Biochemist: What is the target, and where does the binder sit?

Structural biologist: The target is human FAM13B, and the binder is an antibody Fv placed against a helical patch of its surface. All structures and effects here are computed predictions, with no experiment behind them.

Biochemist: Here are the sequences, numbered sequentially along each chain, with HC for the heavy chain and LC for the light.

Target: IPLDELQQGGHPDNEVPFIVRHVVDYIEEHGGLEQQGLFQVNGNAETVEWLRQRYDSGEEVDLVKEADVPSAISLLRFFLQELPEPVIPGSLHIHLMQLSQDYNNEDEFGRKLRFLLQQLPPVNYSLLKFLCRFLANVASHHEEIWSANSLAAVFGPDVFHIYTDVEDMKEQEIVSRIMAGLLENYYEFF

Starting design: VH: QVQLVESGGGVVQPGRSLRLSCTASGFTFSSYGMHWVRQAPAKGLEWVATIGYDGYNKNYADSVKGRFTFSRDNSQDTLYLQLNSLRPEDTAVYYCARDQYPDFSAPYAFDIWGQGTMVTVSS VL: AIRMTQSPSSFSASTGDRVTITCRASQDIHSWVAWYQQKSGKAPKFLIYAASTLQSGVPSRFSGSGSGTDFTLTINSLQSEDFATYYCQQYWQYPDTFGQGTRVEIT

Here is the predicted structure of the unmutated complex.
Amino acid sequence: IPLDELQQGGHPDNEVPFIVRHVVDYIEEHGGLEQQGLFQVNGNAETVEWLRQRYDSGEEVDLVKEADVPSAISLLRFFLQELPEPVIPGSLHIHLMQLSQDYNNEDEFGRKLRFLLQQLPPVNYSLLKFLCRFLANVASHHEEIWSANSLAAVFGPDVFHIYTDVEDMKEQEIVSRIMAGLLENYYEFF
Amino acid sequence: QVQLVESGGGVVQPGRSLRLSCTASGFTFSSYGMHWVRQAPAKGLEWVATIGYDGYNKNYADSVKGRFTFSRDNSQDTLYLQLNSLRPEDTAVYYCARDQYPDFSAPYAFDIWGQGTMVTVSS
Amino acid sequence: AIRMTQSPSSFSASTGDRVTITCRASQDIHSWVAWYQQKSGKAPKFLIYAASTLQSGVPSRFSGSGSGTDFTLTINSLQSEDFATYYCQQYWQYPDTFGQGTRVEIT
């Protein structure tokens, strides 16, 4: 389901899909920031699919009673993976080649990344901002457990829909660089 | 020599439309991003829109978003700016300008400018 | 949007004077500033980019400096053909914005 169709009006933060906000708030409230190995453990596949279907139908979901932190993380990642267009749309991936040419020129790289963010649809930008805030918060709580680089490696592919593939090695390197940069410098970009 | 020439300006009533053209010569047009900048009488410069080298990447100033459409025809070395739902505050000289470098990921400064074409929107 | 504030708005100067025009950005834009000269009834002419780099063909009496938020254009030994309005531009982020202009009159 496209991001603009998932938007519900009337919320102070109506720029972010309810499922994403609900799941992230749950993770933050139930010790997700303190658990070692959390992003390396998959939630139960049947539970995740059941919860997903209920969110899609608009049913109320009580994550405290019906989920655990691994299931919430899996649900978040599944949501990002299953978007018809990735958070960074395919139409903008042409800019990845330009950024790769400048990865050793931090000033130019940062400027071009800023322009890439400005080309995002408002709903995509809001989701990316919310996600990066969450991940940067995770990194800051547990620098020994969760670095910006390690979180970028986990979530970068989901944000771009660029996964492990031999022909995509250069694109994966720049995807990780972008995501890590956004997490490490959150307030400079958002 | 490198040259940009605008045309299509004129006097129109509010709510009407115009199409501006900008014809390029003396450089490889299809390699460069391009811009429109306008200047109201006795006022400063205002950026209006940017278009990438292949015509897909477009960005507009908020004041014109939804009303103006920027396009290009690389086979004719020509830019177009469709001005719809014109308002008196759109009255200005409209310049086309070339981006400094062939770079489709981000704009640079504007190194070559046309002479401008005047658009007047009045009753 | 990033505001570019130029000062002064206008002034008069004599041939041979050293002229300084300032441009201040409302936020840090590093060095992503360009300067343009516009004579009455004409299109702008590109002078300087990246705050301090002169475009080819621009007389060496023009120079630019600054980074962060404060930028200057200097004309060392003003000539009669330098009578014009000068604009700064930031190209750090959309929307591109120009300063309001500084008019230099030679008397």
């Amino acid at each position: 389901i496209p991001l603009d169709e998932l938007q519900q009006g009337g919320h102070p933060d109506n720029e972010v899909p309810f499922i994403v906000r609900h799941v992230v708030d749950y993770i933050e409230e139930h010790g997700g920031l303190e658990q070692q190995g959390l992003f390396q453990v998959n939630g139960n596949a049947e539970t995740v699919e059941w919860l997903r279907q209920r969110y899609d139908s608009g049913e109320e979901v009580d994550l405290v009673k019906e989920a655990d932190v691994p299931s919430a993380i899996s649900l978040l990642r599944f949501f990002l993976q299953e978007l018809p267009e990735p958070v960074i749309p395919g139409s903008l991936h042409i800019h990845l080649m330009q950024l790769s040419q400048d990865y050793n020129n931090e000033d130019e790289f940062g400027r071009k990344l800023r322009f890439l963010l400005q080309q995002l649809p408002p709903v995509n930008y809001s989701l990316l901002k919310f996600l990066c805030r969450f991940l940067a918060n995770v990194a800051s709580h547990h620098e020994e457990i969760w670095s910006a680089n390690s979180l970028a490696a986990v979530f970068g592919p989901d944000v771009f829909h660029i996964y492990t593939d031999v022909e995509d090695m250069k694109e994966q390197e720049i995807v990780s660089r972008i995501m890590a940069g956004l997490l490490e410098n959150y307030y400079e970009f958002f | 020599q490198v040259q940009l020439v605008e045309s299509g300006g004129g006097v129109v009533q509010p709510g009407r439309s115009l199409r501006l053209s900008c014809t390029a010569s003396g450089f490889t047009f299809s390699s460069y991003g391009m811009h429109w900048v306008r200047q109201a009488p006795a006022k400063g410069l205002e950026w209006v829109a940017t278009i990438g080298y292949d015509g897909y990447n477009k960005n507009y100033a908020d004041s014109v978003k939804g009303r103006f459409t920027f396009s290009r025809d690389n086979s004719q070395d020509t830019l177009y700016l469709q001005l719809n739902s014109l308002r008196p505050e759109d009255t200005a000289v409209y310049y086309c300008a070339r981006d400094q470098y062939p770079d489709f990921s981000a704009p640079y400064a504007f190194d070559i400018w046309g002479q401008g074409t005047m658009v007047t929107v009045s009753s | 949007a990033i505001r570019m504030t130029q000062s002064p708005s206008s002034f008069s100067a004599s041939t041979g004077d050293r002229v300084t025009i300032t441009c201040r950005a409302s936020q840090d834009i590093h060095s992503w500033v360009a300067w343009y000269q516009q004579k009455s009834g004409k299109a702008p002419k590109f002078l300087i980019y990246a705050a301090s780099t002169l475009q080819s063909g621009v007389p060496s009496r023009f120079s630019g400096s600054g980074s962060g938020t404060d930028f200057t254009l200097t004309i060392n030994s003003l000539q009669s053909e330098d009578f014009a309005t000068y604009y700064c531009q930031q190209y750090w982020q959309y929307p591109d914005t120009f300063g309001q202009g500084t008019r230099v009159e030679i008397t």

What happens with LC tyrosine 94 to glutamine and LC aspartate 96 to phenylalanine?

Structural biologist: Predicted affinity decreases sharply. At the start, LC Tyr94 rests against target Phe115 and Gln118, with a backbone hydrogen bond to the latter, while LC Asp96 has no steady partner. The mutant cannot be placed reliably, and neither mutation can be blamed alone. The start remains the working design.

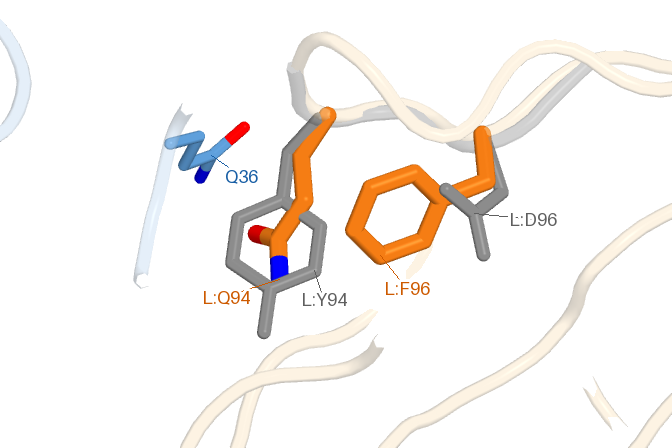
LC tyrosine 94 to glutamine and aspartate 96 to phenylalanine near target Gln36, with the old binder overlaid on the new pose, old side chains gray, new ones orange and target residues blue. Each close-up shows one of several predicted models, with close polar atoms joined by dashes; the text follows the consensus of the predictions, so the two can differ.

Biochemist: And LC histidine 30 to glutamine with LC aspartate 96 to tyrosine?

Structural biologist: This mutant is far less likely to bind, by the model. LC His30 touches and hydrogen-bonds to target Asp107. Glutamine could also donate a hydrogen bond, but there is no trustworthy structure to show whether it does.

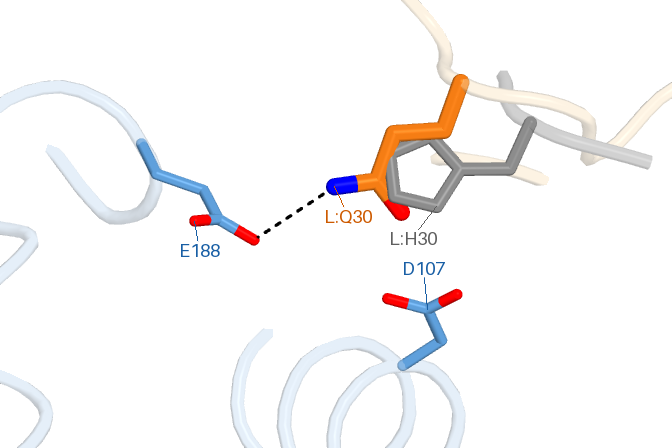
LC histidine 30 to glutamine, with target Asp107 and Glu188.

Biochemist: What about HC asparagine 57 to tyrosine and LC tryptophan 92 to arginine?

Structural biologist: The pair is predicted to destabilize the complex severely. HC Asn57 hydrogen-bonds to target His95 and Gln119, and LC Trp92 lies against target Arg111 and Arg114. Another positive charge beside those arginines might be repelled, but the mutant's placement is uncertain and the tyrosine may contribute.

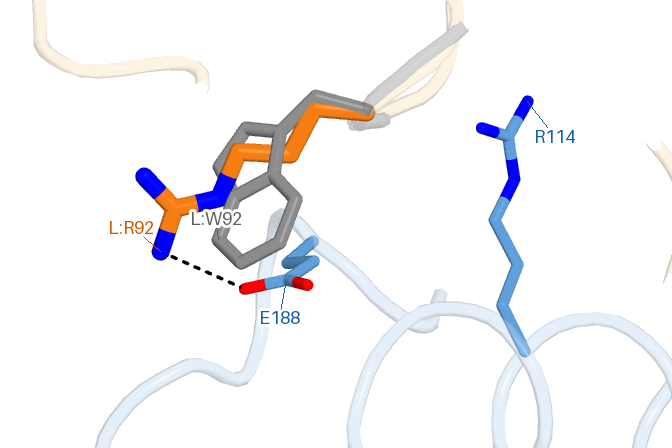
LC tryptophan 92 to arginine, with target Arg114 and Glu188 and the old binder overlaid on the new pose.

Biochemist: How about LC histidine 30 to arginine with LC aspartate 96 to leucine?

Structural biologist: Predicted affinity increases, and this becomes the working design. Where histidine offers a hydrogen bond to target Asp107, LC Arg30 forms salt bridges with both Asp107 and Glu188. LC Leu96 replaces an unengaged acid with a hydrophobic side chain against target Phe115. Either could explain the gain, which comes despite HC Ser105 losing its packing against target Gln98.

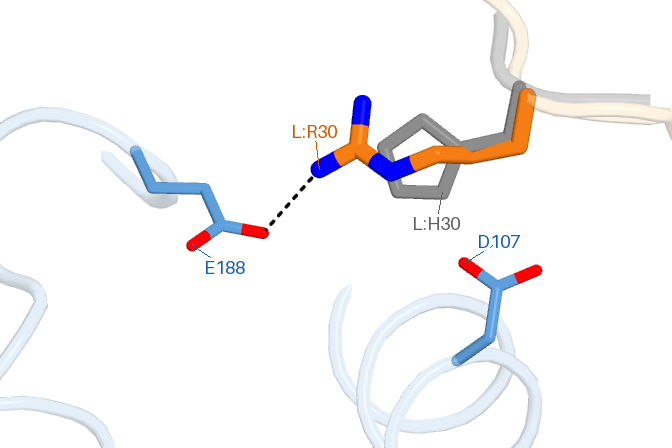
LC histidine 30 to arginine, with target Asp107 and Glu188.

Biochemist: From there, LC arginine 30 to histidine and LC leucine 96 to tryptophan?

Structural biologist: That is expected to be a much weaker binder. It removes the salt-bridging arginine and the leucine touching target Phe115, and no dependable pose emerges. It differs from the start only by LC Trp96, which suggests that a bulky ring fits poorly there. The Phe96 and Tyr96 mutants are consistent with that.

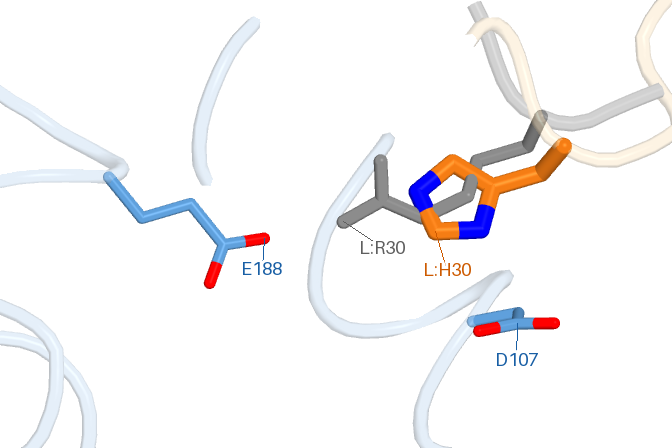
LC arginine 30 to histidine, with target Asp107 and Glu188.

Biochemist: What do HC glycine 52 to tyrosine and LC glutamine 93 to tyrosine do?

Structural biologist: Predicted affinity is essentially unchanged, so the working design stays. HC Tyr52 reaches target His95, Leu116 and Gln119, where glycine makes no steady contact. LC Tyr93 settles against target Arg114 and Gln118, which glutamine only grazes. Hydrogen bonds also appear elsewhere, so the contacts do not explain the lack of benefit.

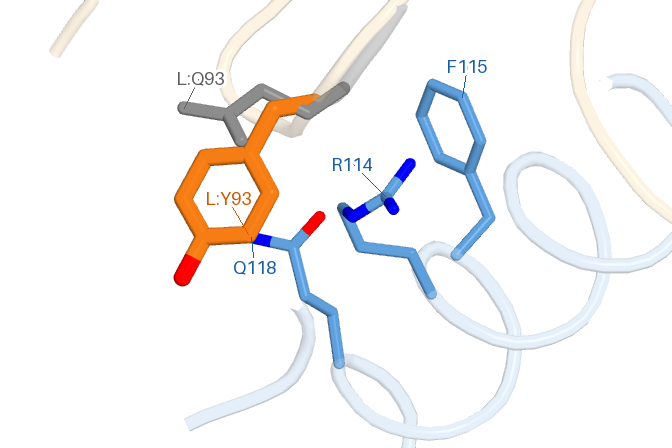
LC glutamine 93 to tyrosine, with target Arg114, Phe115 and Gln118.

Biochemist: And HC tyrosine 108 to phenylalanine?

Structural biologist: The modelled interface deteriorates drastically. HC Tyr108 lies against target Glu108 and Arg111 and hydrogen-bonds to that glutamate. Phenylalanine keeps the ring and lacks only the hydroxyl, yet gives no convincing complex. The hydroxyl's hydrogen bond therefore looks important.

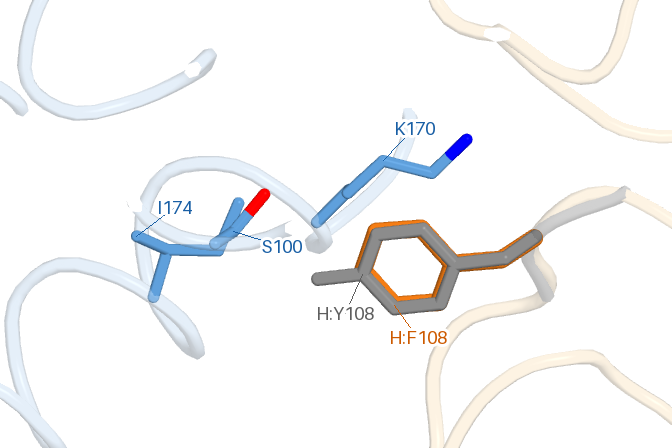
HC tyrosine 108 to phenylalanine, with target Ser100, Lys170 and Ile174 and the old binder overlaid on the new pose.

Biochemist: What about HC alanine 106 to lysine?

Structural biologist: By the model, binding becomes far less likely. HC Ala106 tucks against target Lys112 and Phe115. The mutant has no reliable placement, but a long, positive side chain would plausibly crowd that spot and repel the target's lysine.

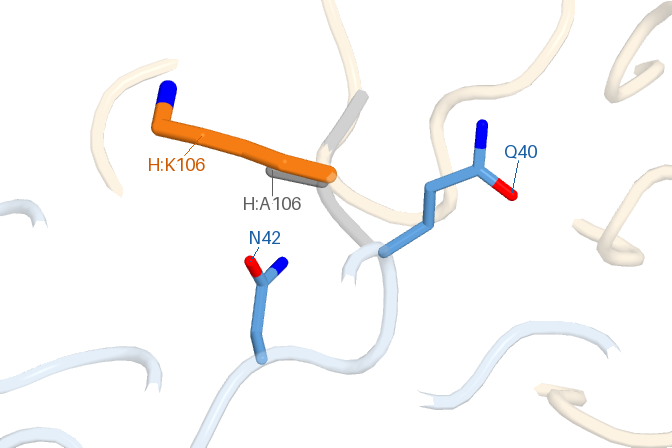
HC alanine 106 to lysine, with target Gln40 and Asn42 and the old binder overlaid on the new pose.

Biochemist: And HC glycine 52 to tryptophan with HC phenylalanine 104 to glutamate?

Structural biologist: Together they are predicted to stabilize the complex, and both enter the working design. Unlike glycine, HC Trp52 covers target His95, Leu116 and Gln119. HC Phe104 only brushes target His95 and Gln98, whereas Glu104 forms a salt bridge with target Lys112. HC Ser105 and Tyr108 also gain hydrogen bonds to target His95 and Lys112, respectively. The earlier HC Tyr52 mutant covers the same patch without a gain, so I would not credit coverage alone.

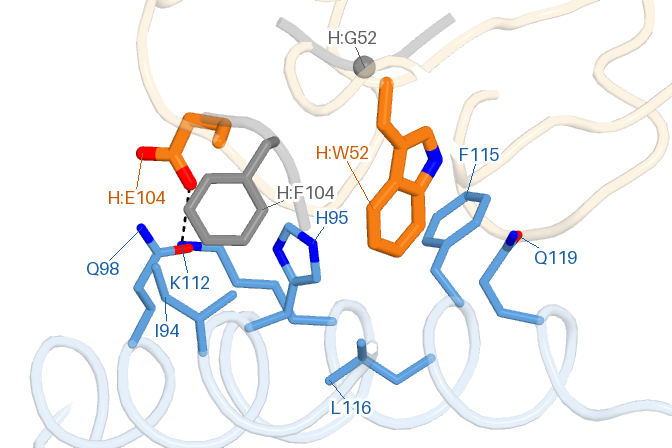
HC glycine 52 to tryptophan and phenylalanine 104 to glutamate, with target residues including His95, Lys112, Leu116 and Gln119.

Biochemist: How do HC aspartate 54 to leucine and HC proline 107 to alanine fare?

Structural biologist: Predicted affinity probably decreases, and neither is kept. HC Asp54 touches and hydrogen-bonds to target His95, while leucine finds no steady partner. HC Ala107 retains proline's backbone hydrogen bond to target Arg111 but not its packing against Phe115. The HC Glu104 salt bridge and the HC Ser105 contacts with target His95 also go. New contacts, from HC Trp52 to target Leu92 and HC Tyr101 to target Glu108, seem not to compensate.

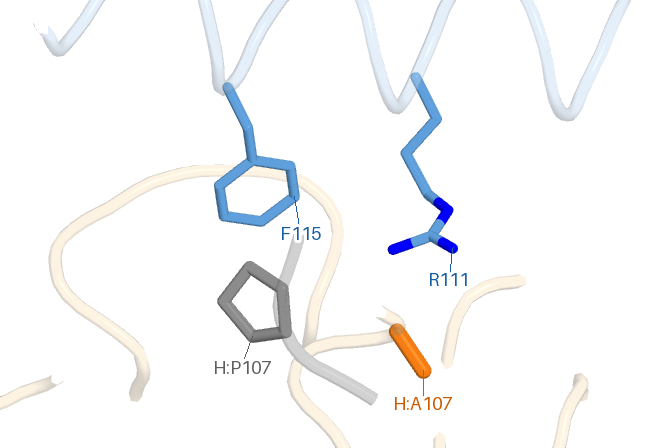
HC proline 107 to alanine, with target Arg111 and Phe115.

Biochemist: What about HC tryptophan 52 to serine and LC tryptophan 32 to histidine?

Structural biologist: A far weaker binder is expected. Two broad surfaces shrink: HC Trp52 against target His95, Leu116 and Gln119, and LC Trp32 against target Asp107, Glu108 and Arg111. Lost packing is a reasonable guess, though the new structure is too uncertain to confirm it.

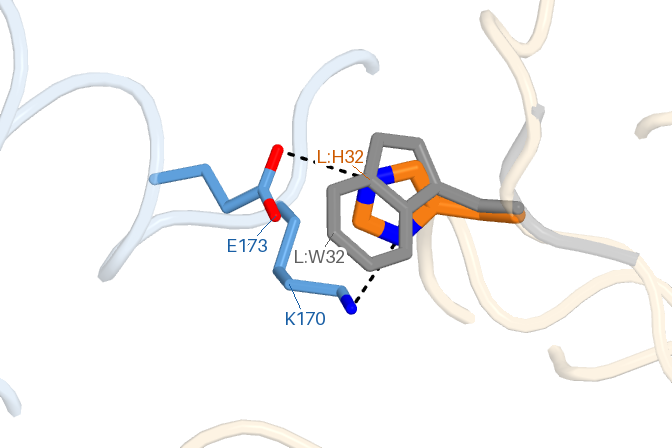
LC tryptophan 32 to histidine, with target Lys170 and Glu173 and the old binder overlaid on the new pose.

Biochemist: And LC tryptophan 32 to glutamate by itself?

Structural biologist: Predicted affinity decreases steeply. LC Glu32 still touches target Arg111 and gains salt bridges with it and Arg114, but loses tryptophan's packing against target Asp107 and Glu108. Elsewhere, HC Trp52 comes off its patch, and HC Glu104 ends up near the like-charged target Glu108. The new salt bridges apparently cannot make up for that disruption.

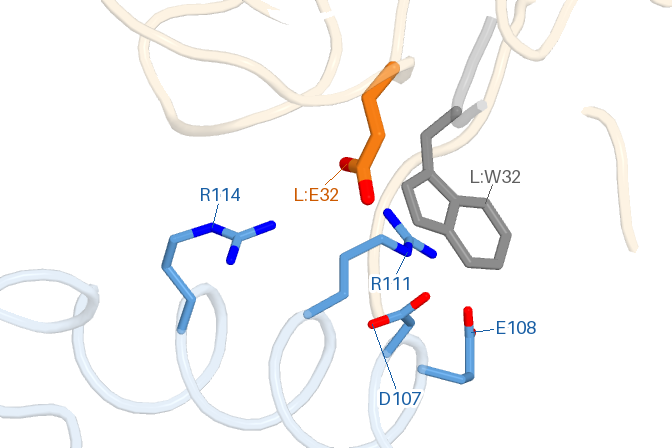
LC tryptophan 32 to glutamate, with target Asp107, Glu108, Arg111 and Arg114.

Biochemist: How about LC tryptophan 32 to tyrosine with LC glutamine 93 to glutamate?

Structural biologist: The modelled interface improves, and the working design takes both. LC Tyr32 no longer lies against target Asp107, but keeps a ring on Glu108 and Arg111 and adds hydrogen bonds to that glutamate's side chain and backbone. HC Tyr108 loses its bond to target Lys112. LC Glu93, like glutamine, only skims target Arg114, Phe115 and Gln118. The contacts point toward the tyrosine, but an acid near that arginine might help too, and no mutant separates them.

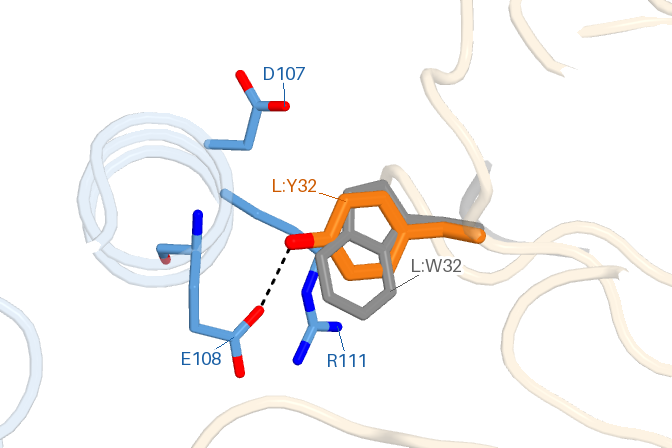
LC tryptophan 32 to tyrosine, with target Asp107, Glu108 and Arg111.

Biochemist: And HC glutamate 104 to aspartate with LC tryptophan 92 to aspartate?

Structural biologist: These are predicted to destabilize the complex, so neither is adopted. HC Asp104 preserves the salt bridge to target Lys112. LC Asp92 trades tryptophan's packing against target Arg111 and Arg114 for a salt bridge with Arg114. Meanwhile, LC Arg30 loses its bridge to target Asp107 and sits near the positive Arg114. LC Tyr32 gains a hydrogen bond to the backbone of target Asp107 but stops packing against Glu108. The tryptophan may help keep its neighbours aligned.

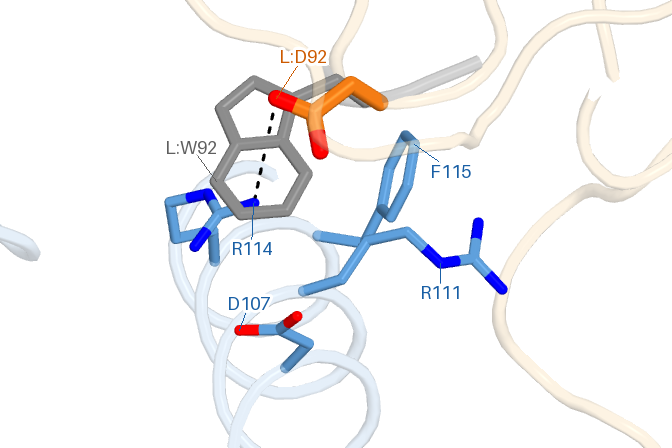
LC tryptophan 92 to aspartate, with target Asp107, Arg111, Arg114 and Phe115.

Biochemist: Which design is best overall?

Structural biologist: The one carrying HC Trp52 and Glu104 with LC Arg30, Tyr32, Glu93 and Leu96. It is expected to be a far stronger binder than the start, and its interface is predicted with confidence.

Final design: VH: QVQLVESGGGVVQPGRSLRLSCTASGFTFSSYGMHWVRQAPAKGLEWVATIWYDGYNKNYADSVKGRFTFSRDNSQDTLYLQLNSLRPEDTAVYYCARDQYPDESAPYAFDIWGQGTMVTVSS VL: AIRMTQSPSSFSASTGDRVTITCRASQDIRSYVAWYQQKSGKAPKFLIYAASTLQSGVPSRFSGSGSGTDFTLTINSLQSEDFATYYCQQYWEYPLTFGQGTRVEIT

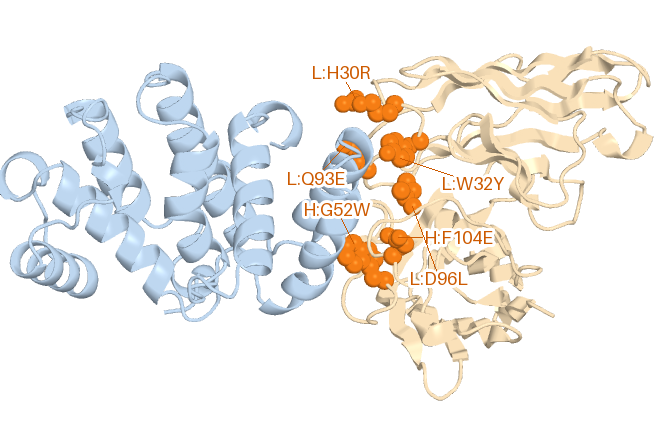
The whole final complex, with the target pale blue, the binder pale orange and side chains that differ from the start as orange spheres.

Biochemist: So what does this target want from a binder?

Structural biologist: The predictions favor aromatic rings along target Glu108, Arg111 and Arg114: hydrogen-bonding tyrosines at HC 108 and LC 32, and tryptophan at LC 92. Around target Phe115, they favor close packing by HC Ala106 and Pro107 and LC Tyr94 and Leu96. The preferred design also covers target His95, Leu116 and Gln119 with HC Trp52, and pairs opposite charges, LC Arg30 with target Asp107 and Glu188, and HC Glu104 with target Lys112.

They argue most directly against removing the HC Tyr108 hydroxyl, or placing lysine at HC 106 or glutamate at LC 32. Paired mutations also caution against aromatics at LC 96 and either charge at LC 92. On this surface, the predictions favor salt bridges that add to the aromatic packing over those that replace it.